The target is an SCP2 sterol-binding domain-containing protein from a Deltaproteobacteria bacterium.

Target sequence: MVTTFQPTTASAAVEGLPQVFDPAAAAGVEAVILFDLSGREPGQWTVVLHDGTCRVMHGRTMEPTVTLVMDSDVWLAIARGEKSGRDAFMNGEYQVNGDLMFMMRFGKIFPVS

Starting antibody Fv, numbered sequentially along each chain: VH: QVQLQESGAEVMKPGASVKISCKATGYTSKIKAIEWMKQRPGGGLEYIGEIIINYNVAYYNEKFKGKATFTADTSSNTAYMQLSSLTSEDSAVYYCARSHGGLQYWGQGTTLTVSS VL: DIELTQSPATLSVTPGDSVSLSCRASQSIGSKLHWYQQKSHEPPRLLIKYASTLLSGIPSRFSGSGSGTDFTLSINSVETEDFGMYFCGQVYSNVRTFGGGTKLEIK

The two are predicted to dock like this:
Amino acid sequence: MVTTFQPTTASAAVEGLPQVFDPAAAAGVEAVILFDLSGREPGQWTVVLHDGTCRVMHGRTMEPTVTLVMDSDVWLAIARGEKSGRDAFMNGEYQVNGDLMFMMRFGKIFPVS
Amino acid sequence: QVQLQESGAEVMKPGASVKISCKATGYTSKIKAIEWMKQRPGGGLEYIGEIIINYNVAYYNEKFKGKATFTADTSSNTAYMQLSSLTSEDSAVYYCARSHGGLQYWGQGTTLTVSS
Amino acid sequence: DIELTQSPATLSVTPGDSVSLSCRASQSIGSKLHWYQQKSHEPPRLLIKYASTLLSGIPSRFSGSGSGTDFTLSINSVETEDFGMYFCGQVYSNVRTFGGGTKLEIK
């Protein structure tokens, strides 16, 4: 049985990342991800990955290893599986600052539908 | 090997504050997280929160905001938890714990007794 | 908060018996459940992570199963060292919660 991840807001999509987090795919990963969202639901969230765990905090609480700068509607569409995160990045729909190699693993660490 | 050493047992009066320490040794990682748990007599475990020592960033279970305060000394890899305004409900064993390398490590526990 | 209900509260058995311990979550948590053992005057010890993954160094007589809301810890052929308390804990939400425990005791 797979828990269906279908957030209805961009904030819920960030805060729900622990639900879809795959600890096996994140083996050996230590990352601090800043979500820097604009548009309809502006805000910042810090997501910390360490030792097979995933924790979400409101705001910029730590110096990030990677920053995702994107419109909240783009994020919500990616989180709902309605838009490919890879295609959106290649088309310039969001920016990644910092550890680009980590982003190659992002989809496996957080599999959405 | 990772080891977590907690400070010794405490006996306190209601209304006082206490500070419990947890010293981590054995290796270094980029994100040095220590979790805190409370266990009352009868075995129930409660999650208090987490501190990331090297960033000095804490996350609290809402239930313990105002009761517990986390601080850290990065140079000694030591996490601290202060419990304020003590009542008999705070009497418990307090554990620090850390996950690393697919394993989990726990301190030996600090027994806190709050009595008149 | 996600509530975890363990049953039974106490399980009295003879060494060699096989047993199953239940943990029920108040909502679906996928497989994000851990099992812990705690002996008298010791800290808890993680036995099984993510419902079914046995940690290194834990005897193979321990196993875990389940997903969603219903989870089971099984011990095949209980040994004398297995008596003690068993807790489930969820890691689905930011705030961990634990079950009330099952005491495994000698009959």

All structures and binding effects here are computed predictions rather than experimental measurements.

## Trial 1: Two tyrosines and a serine

Heavy Ser29 grazes target Glu30, heavy Tyr55 rests against target Met62, and light Tyr50 meets target Pro23 while hydrogen-bonding to the Gly52 backbone. What follows from heavy Ser29Asp, heavy Tyr55Leu and light Tyr50Thr?

The combination is predicted to be severely damaging, and no reliable binding arrangement emerges. Lost aromatic packing or repulsion from target Glu30 could contribute.

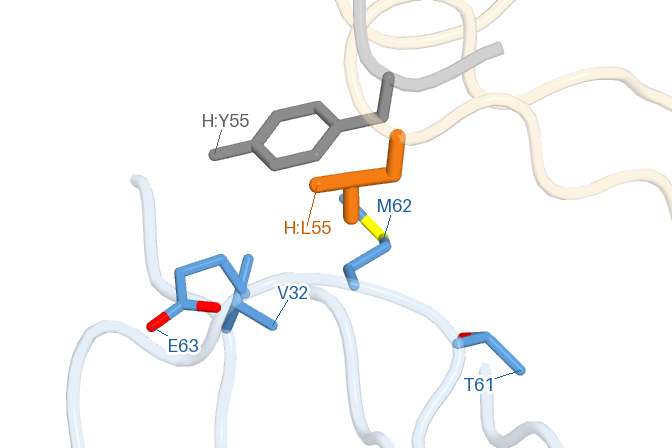
Heavy Tyr55Leu is overlaid on the earlier pose, old side chain gray and new orange, with target Val32, Thr61, Met62 and Glu63 blue. These views use one predicted model apiece and draw its polar contacts as dashes; only those that persist from model to model count as bonds in the text.

## Trial 2: Aspartates near an arginine

Heavy Lys30 contacts target Glu30, heavy Tyr59 lies against target Arg55, and light Asn94 hydrogen-bonds with target Arg55 and Val56. How do heavy Lys30Tyr, heavy Tyr59Asp and light Asn94Asp fare?

They are predicted to impair binding greatly, leaving the complex uncertain. Added negative charge near the arginine apparently cannot compensate for what is removed.

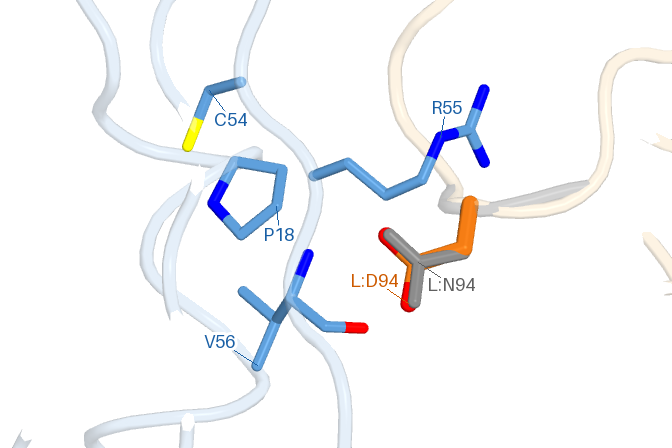
Light Asn94Asp is overlaid on the earlier pose near target Arg55 and Val56.

## Trial 3: Light position 50

Does light Tyr50Leu matter, given the tyrosine's contacts with target Pro23 and Gly52?

It is predicted to be tolerated without gain, so the starting design remains the current lead. Leucine keeps the proline contact but loses the hydrogen bond, while heavy Ser29 gains one to target Glu30. Nonpolar packing may suffice here.

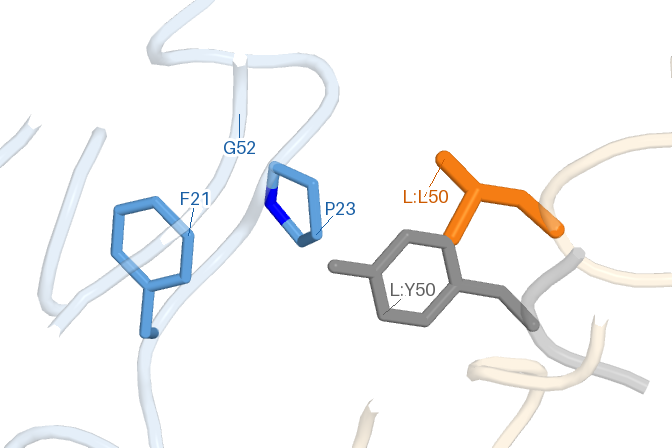
Light Tyr50Leu appears with target Phe21, Pro23 and Gly52.

## Trial 4: Shifting charges

Heavy Glu50 forms a salt bridge with target Arg55, and heavy Ser99 skims target Asp51. What do heavy Glu50Tyr and Ser99Lys do?

They are predicted to impair binding sharply, with no dependable placement. Losing the charge pair is a plausible cause, though neither change is tested alone.

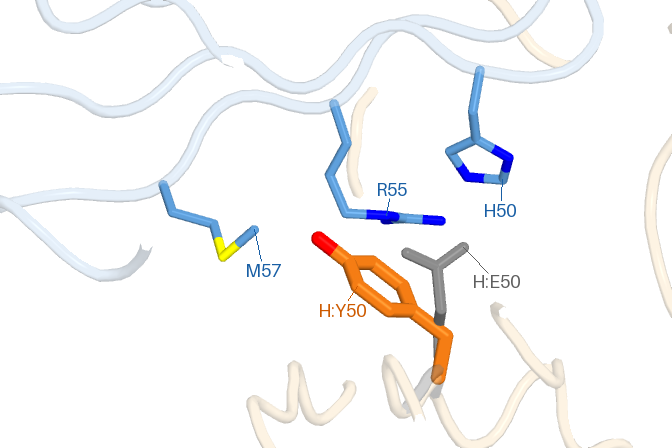
Heavy Glu50Tyr is superimposed on the earlier pose beside target His50, Arg55 and Met57.

## Trial 5: Two leucines

Heavy Tyr55 touches target Met62, while the light Asn94 side chain bonds to the target Val56 backbone. What comes of heavy Tyr55Leu with light Asn94Leu?

This pair is predicted to be highly damaging, and its contacts are unresolved. Leucine offers neither a ring nor a hydrogen-bonding amide, and either absence might matter.

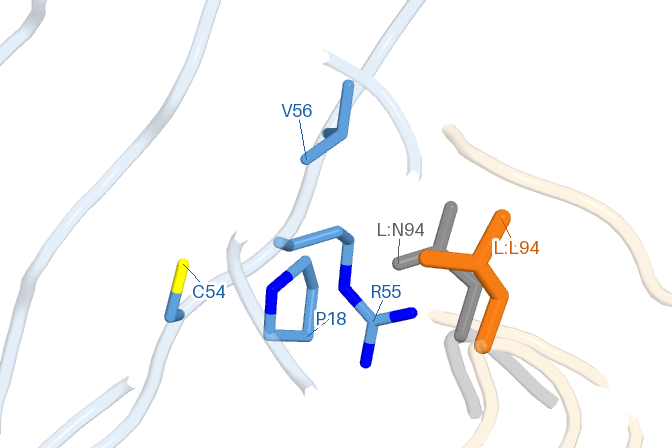
Light Asn94Leu is laid over the earlier pose near target Arg55 and Val56.

## Trial 6: Two heavy loops

Heavy Ile31 nestles against target Glu30, Val48 and His50, with heavy Ser29 near target Glu30 and heavy Tyr55 on target Met62. How does binding respond to heavy Ser29Gly, Ile31Thr and Tyr55Arg?

The changes are predicted to impair it severely, yielding no convincing complex. More polar side chains may suit these largely nonpolar contacts poorly, and glycine may loosen the loop.

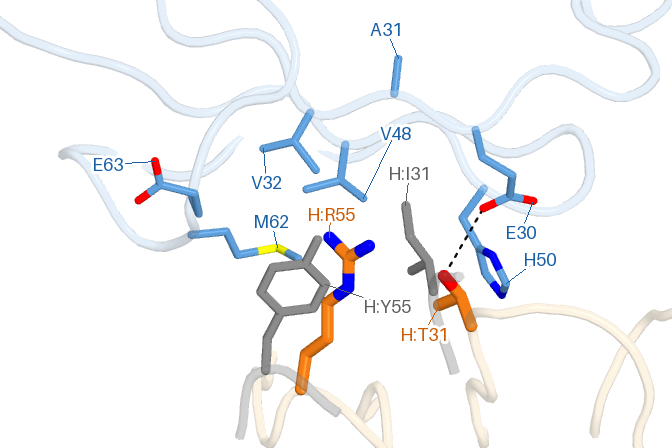
Heavy Ile31Thr and Tyr55Arg appear with target Glu30, Val48, His50 and Met62.

## Trial 7: Glutamate and threonine

Heavy Tyr59 leans on target Arg55, whereas light Ser28 has no steady partner. What happens with heavy Tyr59Glu and light Ser28Thr?

The result is predicted to be very damaging, with no trustworthy pose. Because only the tyrosine has a steady contact to lose, its replacement is the likelier cause.

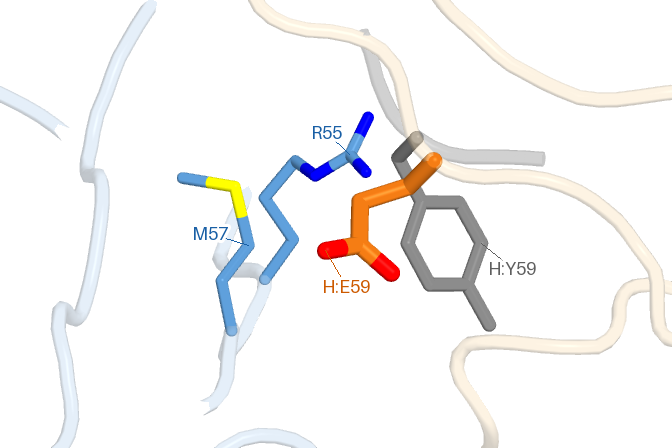
Heavy Tyr59Glu is shown with target Arg55 and Met57.

## Trial 8: Valine and leucine

What if heavy Ile31Val and Tyr55Leu shrink the side chains touching the target's Val48 patch and Met62, respectively?

Together they are predicted to impair binding greatly, and the antibody cannot be placed reliably. Both replacements are hydrophobic, suggesting that size or shape matters at one or both sites.

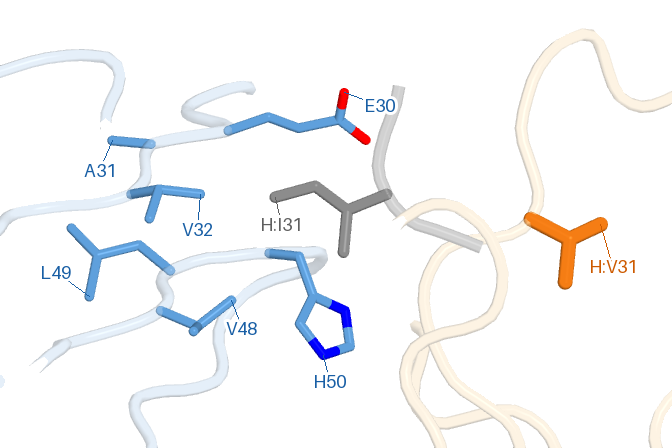
Heavy Ile31Val is overlaid on the earlier pose by target Glu30, Val48 and His50.

## Trial 9: Two threonines and a lysine

Heavy Ile31 covers the target's Val48 patch, light Ser28 lacks a lasting contact, and light Tyr92 packs and hydrogen-bonds with target Gln19. Where do heavy Ile31Thr, light Ser28Thr and light Tyr92Lys lead?

They are predicted to be strongly damaging, without a credible bound structure. Reduced packing on either chain could be responsible.

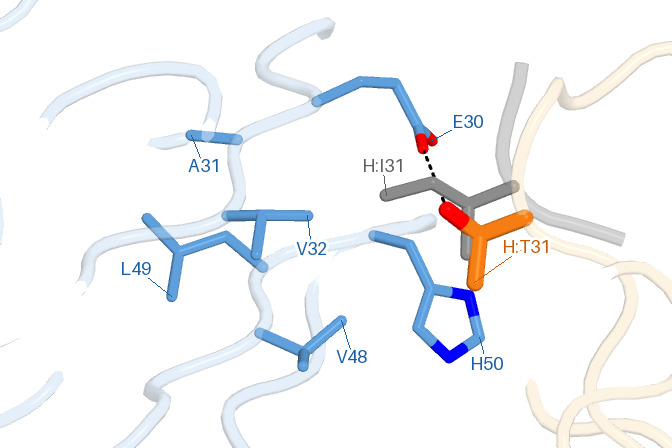
Heavy Ile31Thr is drawn with target Glu30, Val48 and His50.

## Trial 10: Heavy position 57

Heavy Val57 sits against target Met57, Thr61 and Met62. What does heavy Val57Ser bring?

It is predicted to improve binding, and this design becomes the current lead. Serine retains only the target Met62 contact, so the contacts do not explain the gain. Perhaps a smaller residue fits more easily.

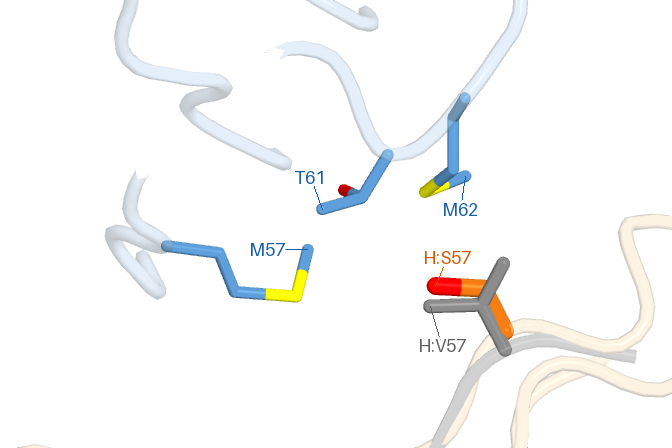
Heavy Val57Ser appears beside target Met57, Thr61 and Met62.

## Trial 11: Two basic residues

Heavy Ala33 touches target His50, and heavy Ser99 scarcely reaches target Asp51. How do heavy Ala33Lys and Ser99Arg compare with the current lead?

They are predicted to be advantageous, and both carry forward. The lysine keeps the target His50 contact and hydrogen-bonds to target Thr53. The arginine packs against target Asp51 and Thr53, forming a salt bridge with the aspartate and a hydrogen bond to its backbone. Longer polar side chains seem to reach this loop better, though neither earns separate credit.

Elsewhere, heavy Ser57 gains a bond to target Thr61 and heavy Tyr59 reaches target Met57, while heavy Lys30 releases target Glu30 and heavy Arg98 loses its bridge to target Asp51.

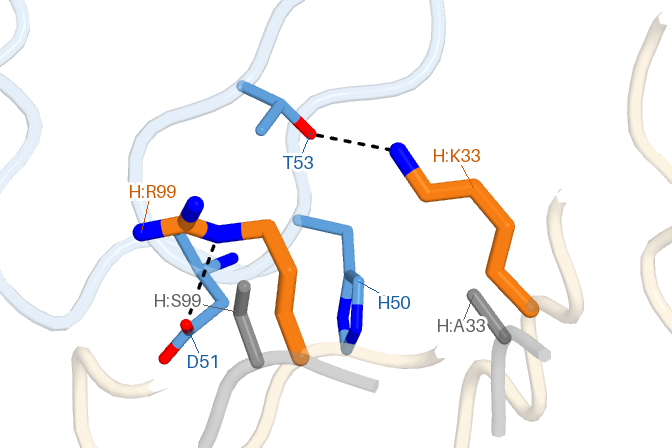
Heavy Ser99Arg and Ala33Lys appear with target His50, Asp51 and Thr53.

## Trial 12: Alanine, histidine and phenylalanine

Heavy Ser57 bonds to target Thr61, heavy Arg99 pairs with target Asp51, and light Tyr92 engages target Gln19. What results from heavy Ser57Ala, heavy Arg99His and light Tyr92Phe?

The trio is predicted to improve binding and joins the current lead. The alanine packs against target Met57, Thr61 and Met62. The histidine lacks the salt bridge but still touches target Asp51 and Thr53, and its backbone bonds to target His50. The phenylalanine keeps the packing and backbone bond with target Gln19.

The heavy His100 backbone also gains a bond to target Asp51, while heavy Ile52 leaves target Val48 and light Lys32 loses its bond to target Gln19. Fit and backbone bonding may outweigh charge here, but the individual contributions are unknown.

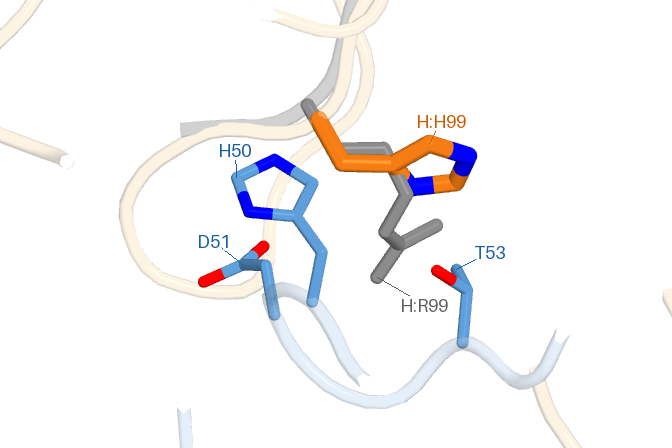
Heavy Arg99His is shown beside target His50, Asp51 and Thr53.

## Trial 13: Three separate loops

Heavy Ile31 occupies the target's Val48 patch, heavy Tyr59 spans target Arg55 and Met57, and light Ser93 brushes target Pro18. What about heavy Ile31Asn, heavy Tyr59Asp and light Ser93Tyr?

These are predicted to be severely damaging, leaving no clear binding mode. As earlier trials suggest, the isoleucine and tyrosine being replaced may supply important packing.

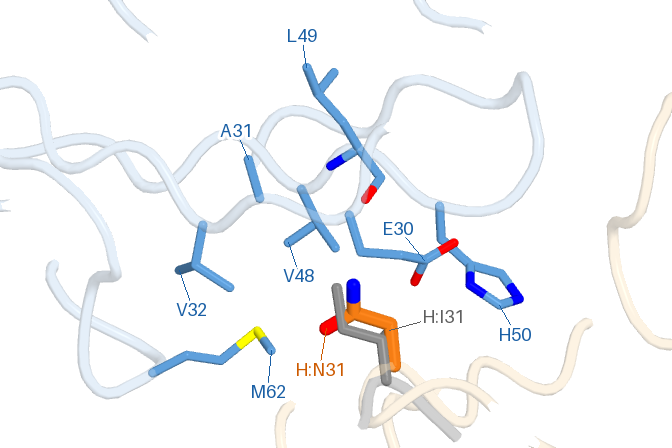
Heavy Ile31Asn is superimposed on the earlier pose near target Glu30, Val48 and His50.

## Trial 14: Light-chain neighbours

Light Asn94 now touches target Pro18 and hydrogen-bonds with target Arg55 and Val56, while light Val95 grazes that arginine. How do light Asn94Asp and Val95Trp perform?

They are predicted to impair binding. The aspartate gains a salt bridge to target Arg55 but loses the packing and the target Val56 bond, and the tryptophan finds no steady partner. Other contacts fade, including the backbone bond between light Phe92 and target Gln19. The aspartate side chain cannot donate a hydrogen bond as asparagine does, which may contribute.

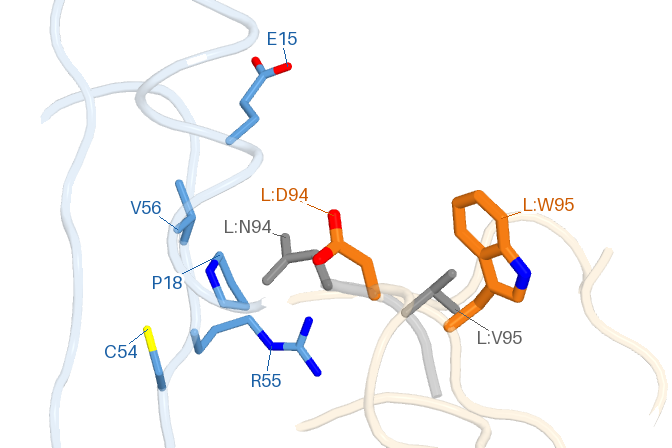
Light Asn94Asp and Val95Trp appear with target Pro18, Arg55 and Val56.

## Trial 15: Larger hydrophobic residues

With heavy Ala58 just reaching target Met57 and light Asn94 bonded to target Arg55 and Val56, what do heavy Ala58Leu and light Asn94Phe do?

The pair is predicted to be highly damaging. The leucine still makes only glancing contact. The phenylalanine meets target Glu15 and Val56 and keeps its backbone bond to target Arg55, but the side-chain hydrogen bonds vanish, and heavy Ile31, Tyr47 and Tyr59 lose some packing. Bulk probably cannot replace the amide.

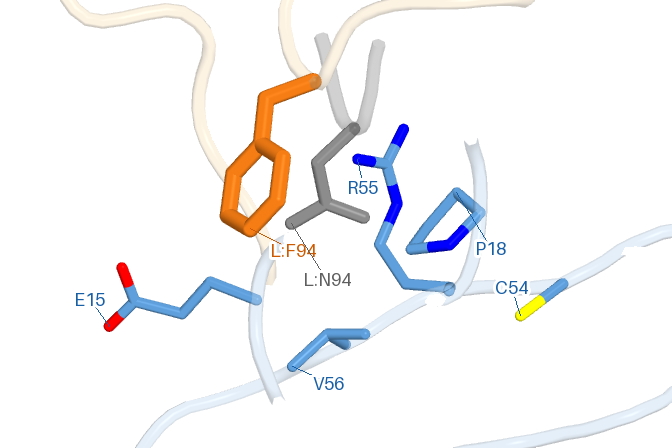
Light Asn94Phe is drawn with target Glu15, Arg55 and Val56.

## Trial 16: Two hydroxyl groups

Light Ser28 now bonds to the target Met1 backbone, and light Tyr50 to that of target Gly52. What is the effect of light Ser28Gln and Tyr50Phe?

They are predicted to be tolerated, with binding about unchanged, so the current lead stays. Both bonds disappear: the glutamine skims target Val2 and Thr3, and the phenylalanine remains against target Pro23. Neither hydroxyl appears essential.

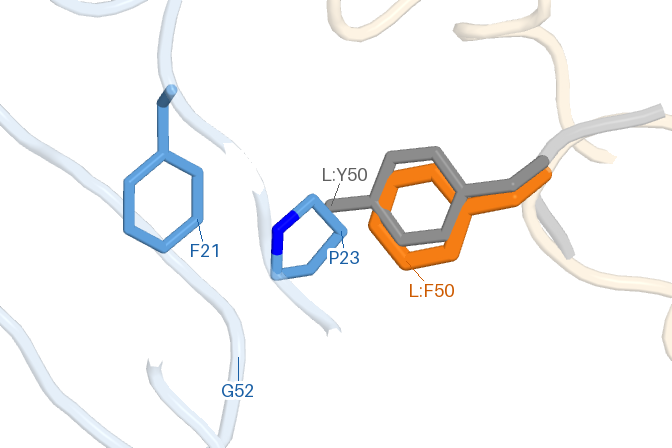
Light Tyr50Phe appears beside target Phe21, Pro23 and Gly52.

## What the predictions favor

The best design comes from trial 12 and is predicted to bind far better than the start. It carries heavy Ala33Lys, Val57Ala and Ser99His, plus light Tyr92Phe.

Final sequence: VH: QVQLQESGAEVMKPGASVKISCKATGYTSKIKKIEWMKQRPGGGLEYIGEIIINYNAAYYNEKFKGKATFTADTSSNTAYMQLSSLTSEDSAVYYCARHHGGLQYWGQGTTLTVSS VL: DIELTQSPATLSVTPGDSVSLSCRASQSIGSKLHWYQQKSHEPPRLLIKYASTLLSGIPSRFSGSGSGTDFTLSINSVETEDFGMYFCGQVFSNVRTFGGGTKLEIK

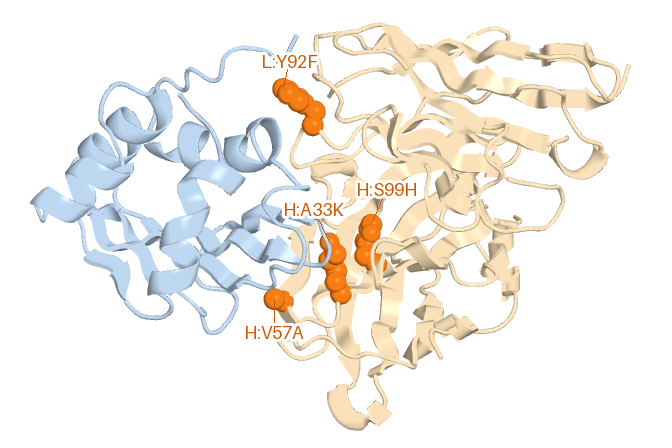
The final complex shows the target in pale blue, the binder in pale orange and side chains differing from the start as orange spheres.

The predictions favor surrounding target Arg55 with an acid at heavy 50, tyrosines at heavy 47 and 59, and an asparagine at light 94 that also bonds to the target Val56 backbone. They favor isoleucine at heavy 31 against target Val48, with an aromatic ring at heavy 55 and a small residue at heavy 57 beside target Met62. The target loop from His50 to Thr53 suits lysine at heavy 33, histidine at heavy 99 and backbone hydrogen bonds from heavy 99 to 102. Light 50 and 92 appear to need packing surface more than hydroxyls.

Most losses involve several changes, so the cautions are inferences: avoid shrinking heavy Ile31, removing heavy Glu50 or Tyr55, and replacing light Asn94. Near target Arg55, the predictions favor keeping existing packing and hydrogen bonds over trading them for extra negative charge.